Engineer: The target is a Streptomyces protein containing a bifunctional DNA primase/polymerase N-terminal domain, and the binder is a nanobody.

The target sequence, possibly a single domain: MCDAPRQSEETLGVRPHNVPVNAPNSELNIEWIPDSGFQLRKAGVQFDAVRVDGDDGRRLADLMEAITGGEPGPVVTEASGRRGVYFLVPAGTTAGRAWPQGVTRLNATTGSVSYVPVPALTGRTWPLEWRYPPTCPGRFVHTLILLNAAFLLLG

The starting nanobody: EVQLQASGGGFVQPGGSLRLSCAASGYIDSSYSVGWFRQAPGKEREFVSAIYWDGSGNTYYADSVKGRFTISRDNSKNTVYLQMNSLRAEDTATYYCAPSLGLALLGGGNDDDYWGQGTQVTVSS

Modelled complex:
């Protein structure tokens, strides 16, 4: 996981936050994020994704931000077409549960694998952009929180 | 059940043109798009262009091909075309087509079996 070894929060100061949330990938060193543009990444390796289109996906992202106190995990938006919103969750965690209508799972199963579009952190990435960029390499959207939020909003 | 077959590749000089075809056998759900992807030796497969099957007319282009490539479809032939103009050496690659949901690819065969053999485009002076 992306836990700095005992990064202390004992510092009594006026600093609003100790860790930058929008660092260039060269500082985050996340191997699955491309240096420029966007690339397809095989699901089931580092992460799976949950896709919800349009305004529903954006409302779900807002709800996730609220539930998690401002740290929902990595979320990508697609600006054109059906305007999908991709929630990146730990690999293997979307299977074995019922999801509400309006959710597309992008995962890997026997004989079948999906690919997830992932934009760079900087530069020209249209039609993709990070709604919530990753803040560290191993932190993803919490699948069960997302599942519950999805049922609350869509189910 | 849907198979997409890419064809139309070839050898061309810089500045030349080629038109690739992606013929579908079977039904494509109208909520999907058809995407073109390419892979040069030693590089990752990258997105090139996509068009929605639902008649919305929405198209996508990678920045590297915008203004030079045009994607279109012919519903009567169940075929998507990629017109490639002003070709450059950097466009040399194997080109593939696949059904997609926006830019995501929904489950198919694993790895190279999913993508098939593609069609080779070679741009050389």
């Amino acid at each position: 996981m992306c836990d700095a070894p005992r990064q202390s929060e004992e510092t009594l100061g006026v600093r609003p936050h100790n860790v930058p949330v929008n660092a260039p990938n060269s500082e985050l060193n996340i191997e699955w994020i491309p240096d420029s543009g966007f690339q397809l990444r095989k699901a089931g390796v580092q992460f799976d994704a949950v896709r919800v289109d349009g305004d529903d996906g954006r409302r779900l992202a807002d709800l996730m931000e609220a539930i998690t106190g401002g740290e929902p995990g990595p979320v990508v938006t697609e600006a054109s077409g059906r305007r999908g919103v991709y929630f990146l969750v730990p690999a293997g965690t979307t299977a074995g549960r019922a999801w509400p209508q309006g959710v597309t799972r992008l995962n890997a199963t026997t004989g079948s694998v999906s690919y997830v579009p992932v934009p760079a952190l900087t530069g020209r990435t249209w039609p993709l952009e990070w709604r919530y960029p990753p803040t560290c390499p191993g932190r993803f959207v919490h699948t069960l929180i997302l599942l519950n939020a999805a049922f609350l909003l869509l189910g | 059940e849907v198979q997409l077959q890419a064809s139309g590749g070839g050898f061309v000089q810089p500045g030349g043109s080629l038109r690739l075809s992606c013929a579908a056998s079977g039904y494509i759900d109208s909520s999907y798009s058809v995407g073109w992807f390419r892979q040069a030796p030693g590089k990752e497969r990258e997105f090139v262009s996509a068009i929605y099957w639902d008649g919305s007319g929405n198209t996508y282009y990678a920045d590297s091909v915008k203004g030079r490539f045009t994607i279109s479809r012919d519903n009567s032939k169940n075929t998507v075309y990629l017109q490639m103009n002003s070709l450059r050496a950097e466009d040399t690659a194997t080109y593939y087509c696949a059904p997609s949901l926006g830019l995501a690819l929904l489950g198919g065969g694993n790895d190279d079996d999913y993508w098939g053999q593609g069609t080779q485009v070679t741009v050389s002076s």

Where do they meet?

Analyst: The site spans target strands bearing Phe38, Leu40, Arg51 and Tyr115, and loops around Arg82 and Pro127. The nanobody mainly uses CDR3 and its framework. Numbering runs sequentially along each chain, not by an antibody scheme. All structures and outcomes here are computed, not measured.

Engineer: Binder Ser30, in CDR1, grazes target Arg82. What does S30N do?

Analyst: The prediction is essentially unchanged, so the starting sequence remains the working design. Asparagine also just brushes Arg82, suggesting a peripheral position.

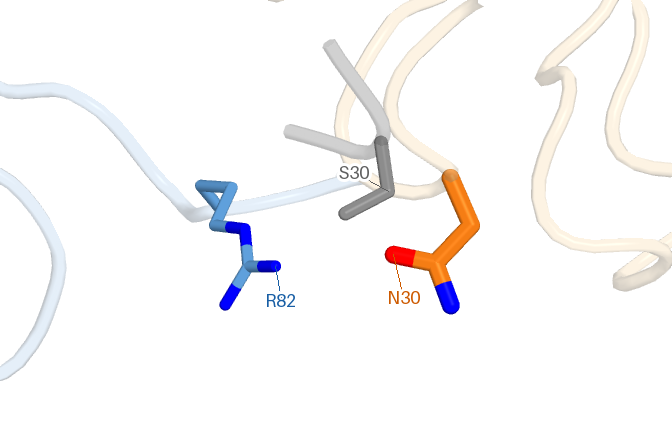
S30N beside target Arg82, with the old side chain gray, the new one orange and the target blue. These views use one predicted model apiece and draw its polar contacts as dashes; the text goes by what most predictions agree on, which may be fewer bonds.

Engineer: What about L101F/N110K/Y114T in CDR3? Leu101 rests against target Arg51 and Thr104, while Asn110 skims target Gly111 to Val113, and Tyr114 skims target Tyr115.

Analyst: It scores about level and is not kept. Phe101 retains a backbone hydrogen bond to target Arg51 but leans on target Arg82. Lys110 and Thr114 make little or no contact. Binder Leu106 gains packing while binder Asp63 loses its salt bridge to target Arg124, so gains and losses may cancel.

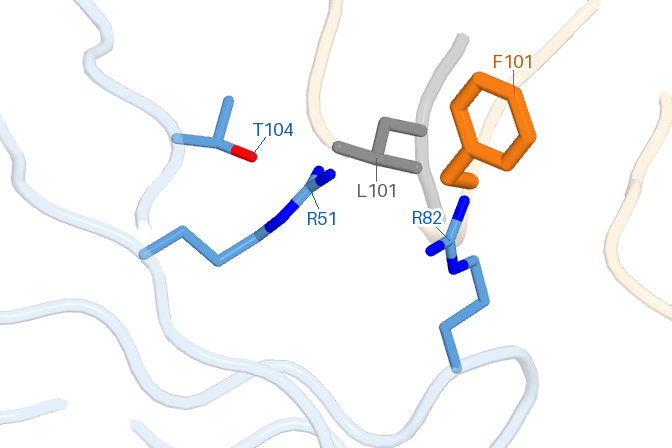
L101F with target Arg51, Arg82 and Thr104.

Engineer: Asn58, in CDR2, has no stable contact with the target. How does N58D fare?

Analyst: The predicted effect is positive, and this becomes the working design. Asp58 has no stable partner in this model either, so the contacts do not explain the gain.

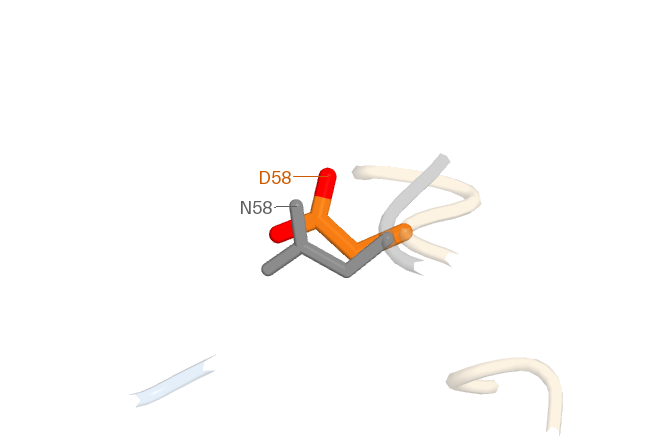
N58D, with the old binder laid onto the new pose and no target residue near enough to draw.

Engineer: And L103F/L106R/G108S? Binder Leu103 sits among target Phe38, Glu78, Pro117, Pro127 and Leu128. Binder Leu106 and Gly108 lightly touch the region around target Val113.

Analyst: The modelled interaction gets stronger, and all three edits carry forward. Phe103 occupies the same largely hydrophobic pocket, Arg106 hydrogen-bonds to the backbone of target Arg105 and lies against target Leu106, and Ser108 stays marginal. Binder Tyr52 gains a hydrogen bond to target Ser80, and binder Gly107 switches its backbone bond from target Ser114 to Val113. Fuller pocket filling or the new bonds could be responsible.

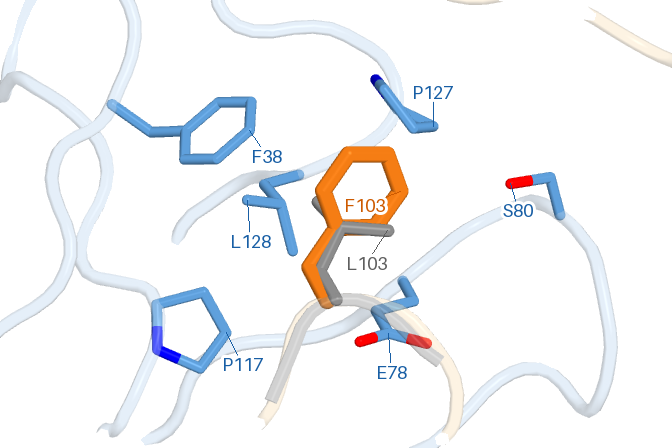
L103F among target Phe38, Glu78, Ser80, Pro117, Pro127 and Leu128.

Engineer: So binder Gly107 now pairs with the backbone of target Val113. What happens with G107M?

Analyst: It underperforms in silico, and glycine stays. Methionine preserves that pairing and adds no contact, leaving the cause unclear.

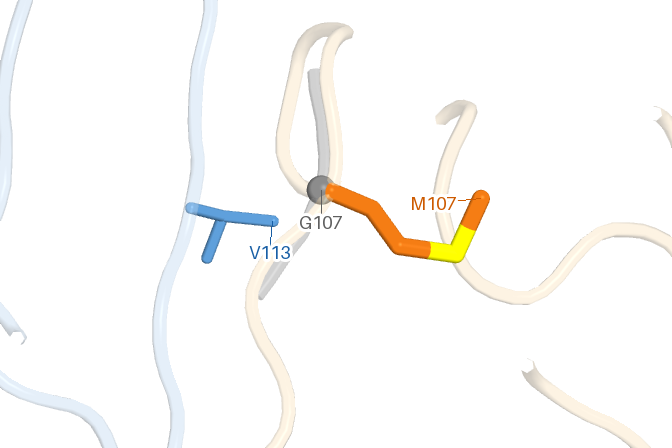
G107M with target Val113.

Engineer: Binder Leu101 bonds through its backbone to target Arg51. What does L101M give?

Analyst: It scores below the working design and is dropped. Met101 keeps the bond and even adds contact with target Thr104, so the contacts offer no reason for the decline.

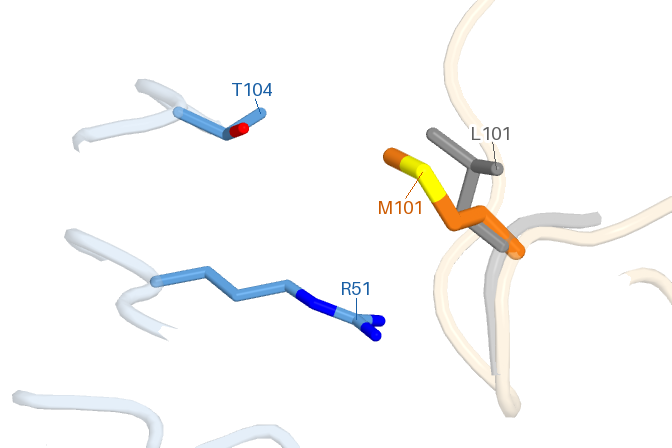
L101M with target Arg51 and Thr104.

Engineer: Consider G102R/F103V/G109L. Gly102 brushes target Arg51 and Glu78, Phe103 fills the pocket, and Gly109 pairs with the backbone of target Gly111.

Analyst: That is computed to be strongly unfavorable and is discarded. The complex cannot be placed reliably, so its contacts are unknown. Valine may underfill the pocket, or replacing the glycines may disrupt the loop's shape.

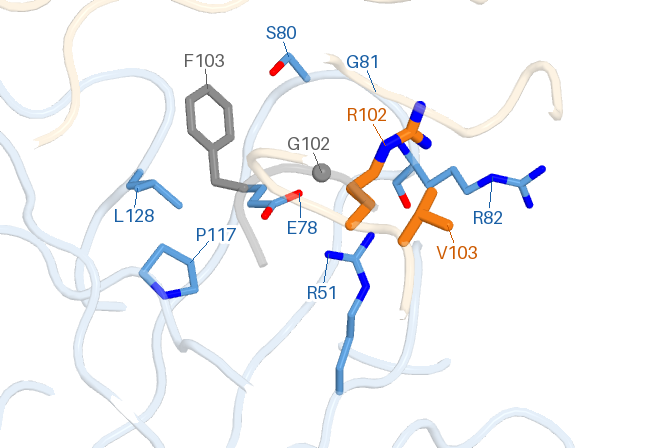
F103V and G102R laid onto the earlier design's pose, near target residues including Arg51, Glu78, Arg82 and Pro117.

Engineer: Binder Leu105 nestles against target Leu40 and Tyr115 and pairs with the latter's backbone. How about L105W?

Analyst: The modelled interaction gets much weaker, so leucine stays. Tryptophan holds the backbone bond but loses the packing on both residues. Binder Tyr52 also loses its bond to target Ser80, though binder Ser31 reaches target Arg82. The indole is probably too bulky for this spot.

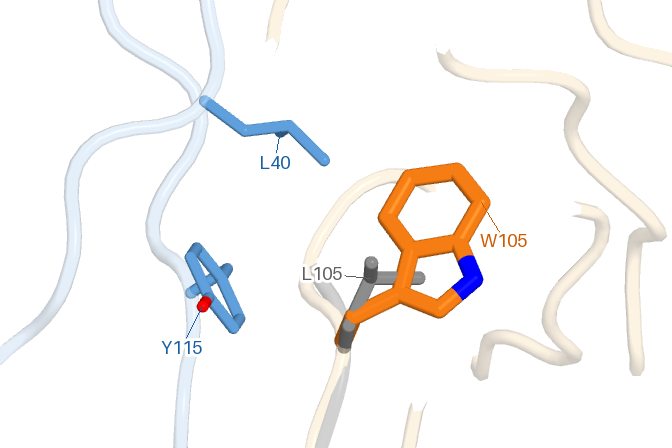
L105W with target Leu40 and Tyr115.

Engineer: What of Y52T/F103Y/A104Y? Tyr52 meets target Ser80 and Gly81, Phe103 is in its pocket, and Ala104 touches target Tyr86 and Leu106.

Analyst: The predicted effect is negative, and the variant is set aside. The pose shifts: Thr52 disengages, Tyr103 leaves the pocket, and Tyr104 lies on target Leu106 and Ser114. Binder Leu105 loses target Leu40 and its backbone pairing. A large ring replacing alanine may displace the loop, though no edit is isolated.

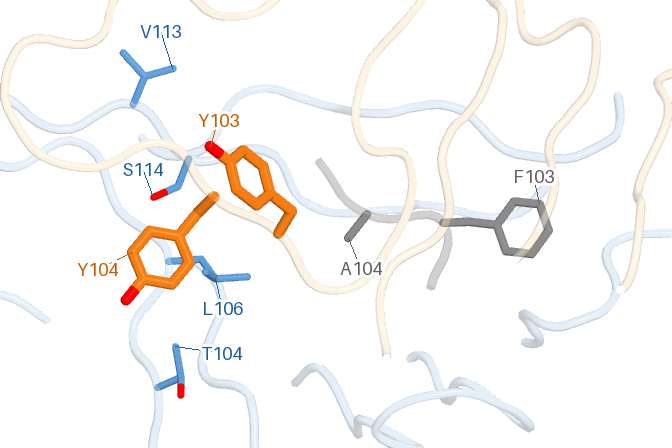
F103Y and A104Y with target Thr104, Leu106, Val113 and Ser114, the old binder laid onto the new pose.

Engineer: Y52I/L105F/D111S changes Tyr52 by target Ser80, Leu105 by target Leu40 and Tyr115, and Asp111, which salt-bridges target Lys42 and hydrogen-bonds to target Tyr115. The result?

Analyst: It scores below the working design, which stands. Ile52 and Ser111 have no lasting contacts. Phe105 keeps target Leu40 and the backbone bond but stops packing against target Tyr115. Lost polar bonds and a poorer fit may both contribute.

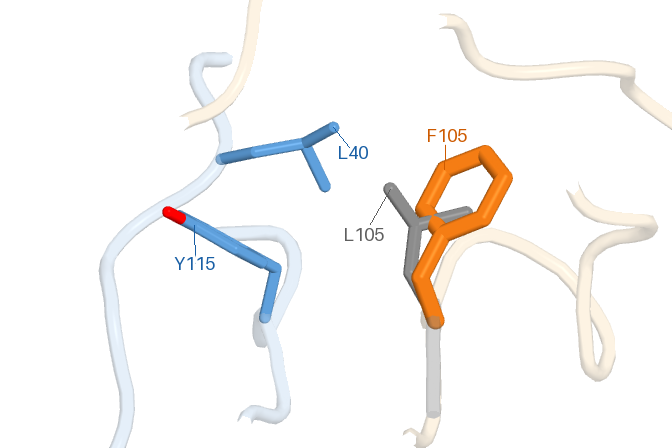
L105F with target Leu40 and Tyr115.

Engineer: And D111E alone, at that contact with target Lys42 and Tyr115?

Analyst: It outperforms the working design in silico and replaces it. Glu111 keeps the salt bridge and hydrogen bond, and now packs against Tyr115 instead of Lys42. The extra methylene plausibly gives the same charge a more comfortable reach.

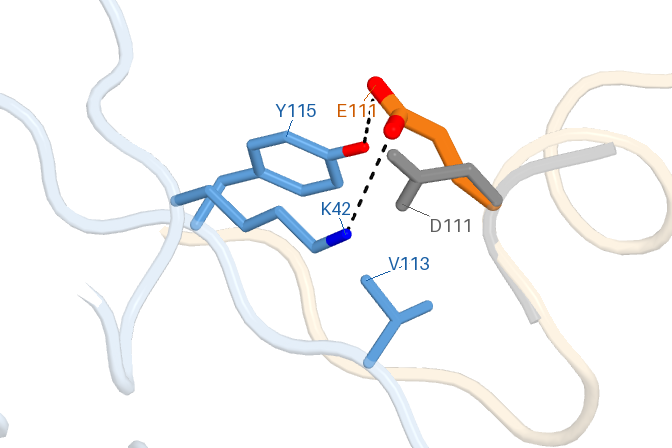
D111E with target Lys42, Val113 and Tyr115.

Engineer: How does Y52Q/L101D/G102Q/G109L do? Tyr52 bonds to target Ser80, Leu101 lies on target Arg51 and Thr104, Gly102 skims target Arg51 and Glu78, and Gly109 pairs with target Gly111.

Analyst: It scores far below the working design and is rejected. Gln102 reaches target Arg82, but Gln52 and Leu109 lose their hydrogen bonds, and Asp101 retains only its backbone bond. Binder Phe103 loses its backbone bond to target Glu78. Together these suggest a poorly seated CDR3.

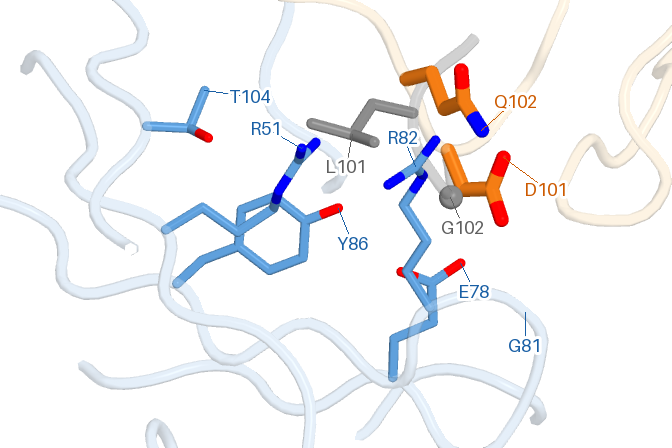
L101D and G102Q with target Arg51, Glu78, Gly81, Arg82, Tyr86 and Thr104.

Engineer: Take F103L/R106L/G107F/S108G. Phe103 occupies the pocket, Arg106 rests on target Leu106, Gly107 pairs with target Val113, and Ser108 grazes target Gly111 and Ser112.

Analyst: The modelled interaction gets weaker, so nothing is adopted. Leu103 still fits the pocket, and Phe107 packs against target Val113 and Tyr115. However, binder Tyr114 loses those same partners, and binder Trp115 loses its bond to target Tyr115. The new ring may merely displace existing contacts, and undoing the earlier edits may also cost something.

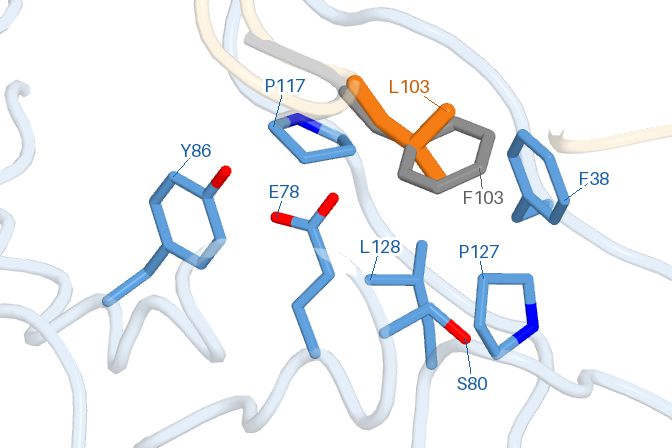
F103L among target residues including Phe38, Glu78, Pro117, Pro127 and Leu128.

Engineer: What about Y52D/F103Y/A104S? Again, Tyr52 bonds to target Ser80, Phe103 fills the pocket, and Ala104 meets target Tyr86 and Leu106.

Analyst: It is computed to be unfavorable and is left behind. Yet Asp52 forms a salt bridge with target Arg82, Tyr103 hydrogen-bonds to target Ser80, and Ser104 to target Arg51 and Tyr86. Packing is lost between position 103 and target Phe38, and binder Tyr60 lets go of target Ser80. The new bonds may not repay the cost of burying polar groups.

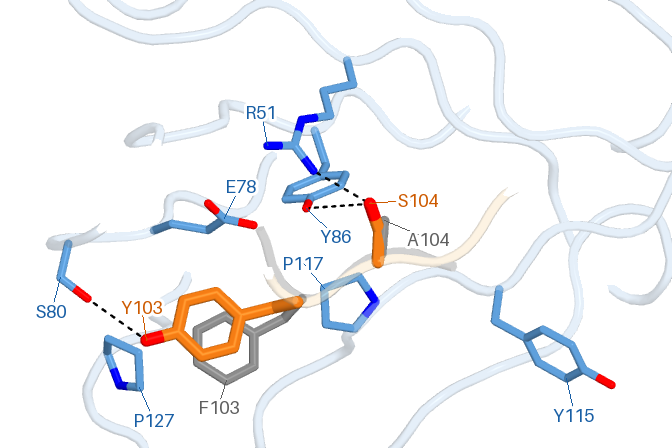
F103Y and A104S near target residues including Arg51, Glu78, Ser80 and Tyr86.

Engineer: With Glu111 in the binder, Leu101 lies against target Arg51 and Thr104. What does L101M do here?

Analyst: The predicted effect is strongly negative, and leucine is retained. Met101 keeps only the backbone bond to Arg51. Lost packing may contribute, but cannot be the whole story, since this edit also falls short where it adds packing.

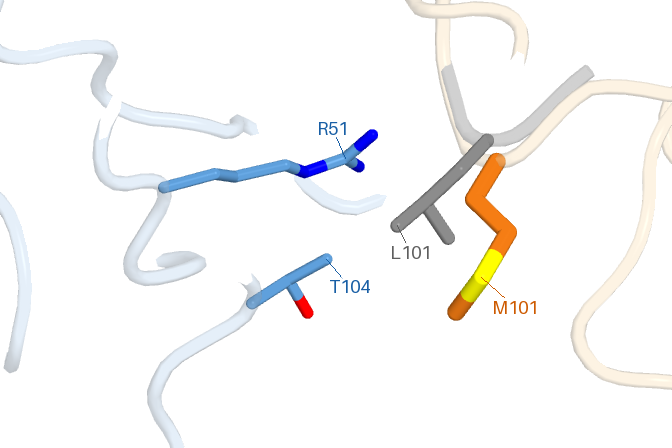
L101M beside target Arg51 and Thr104.

Engineer: And D29S/Y32K/L101M/G107M? Asp29 and Tyr32, in CDR1, have no persistent target contacts. Leu101 touches target Arg51 and Thr104, and Gly107 pairs with target Val113.

Analyst: This variant scores above the working design and takes its place. Both methionines keep their backbone bonds, with Met101 against target Leu106 and Met107 against target Tyr115. Ser29 and Lys32 stay unengaged, while binder Tyr52 and Asp54 pick up target Arg82 and binder Tyr60 leaves target Ser80. Each methionine alone is predicted to hurt, so the gain seems to depend on context, perhaps through CDR1 repositioning neighboring loops.

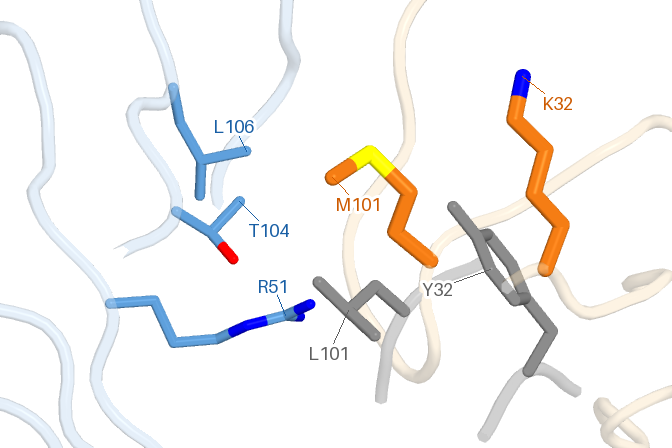
L101M and Y32K with target Arg51, Thr104 and Leu106.

Engineer: Which design is best overall?

Analyst: That one, which far outperforms the start in silico and has a confidently predicted interface. It carries D29S/Y32K/N58D/L101M/L103F/L106R/G107M/G108S/D111E.

Its sequence: EVQLQASGGGFVQPGGSLRLSCAASGYISSSKSVGWFRQAPGKEREFVSAIYWDGSGDTYYADSVKGRFTISRDNSKNTVYLQMNSLRAEDTATYYCAPSMGFALRMSGNEDDYWGQGTQVTVSS

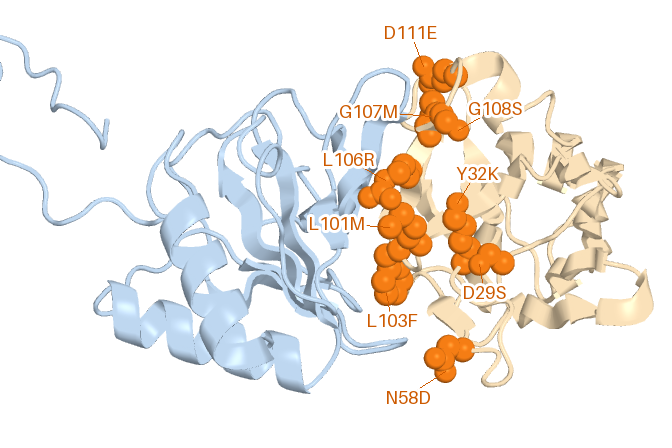
The final complex, with the target pale blue, the binder pale orange and side chains that differ from the start as orange spheres.

Engineer: What does this target want from a binder?

Analyst: The predictions favor a CDR3 that pairs with the backbone of target Val113 and Tyr115 and presents well-sized hydrophobic side chains. That means Phe103 against target Phe38, Pro117 and Pro127, a small Ala104, and Leu105 against target Leu40 and Tyr115. Binder Arg106 adds hydrogen bonds, while framework Phe37 and Phe47 cover target Leu40 and Phe38.

Around that core, they favor acids facing basic residues: binder Glu44 with target Arg41, binder Asp54 and Asp58 with target Arg82, and binder Asp63 with target Arg124. Glutamate is preferred to aspartate at binder position 111, although its bridge to target Lys42 is not among the final model's contacts.

They disfavor tryptophan at binder position 105 and methionine introduced alone at 101 or 107. Variants that replace binder Tyr52, Gly102, Ala104 or Gly109, or put valine or tyrosine at 103, also score lower, though always with other edits present. Extra polar bonds appear to be a poor trade when they disturb the hydrophobic core.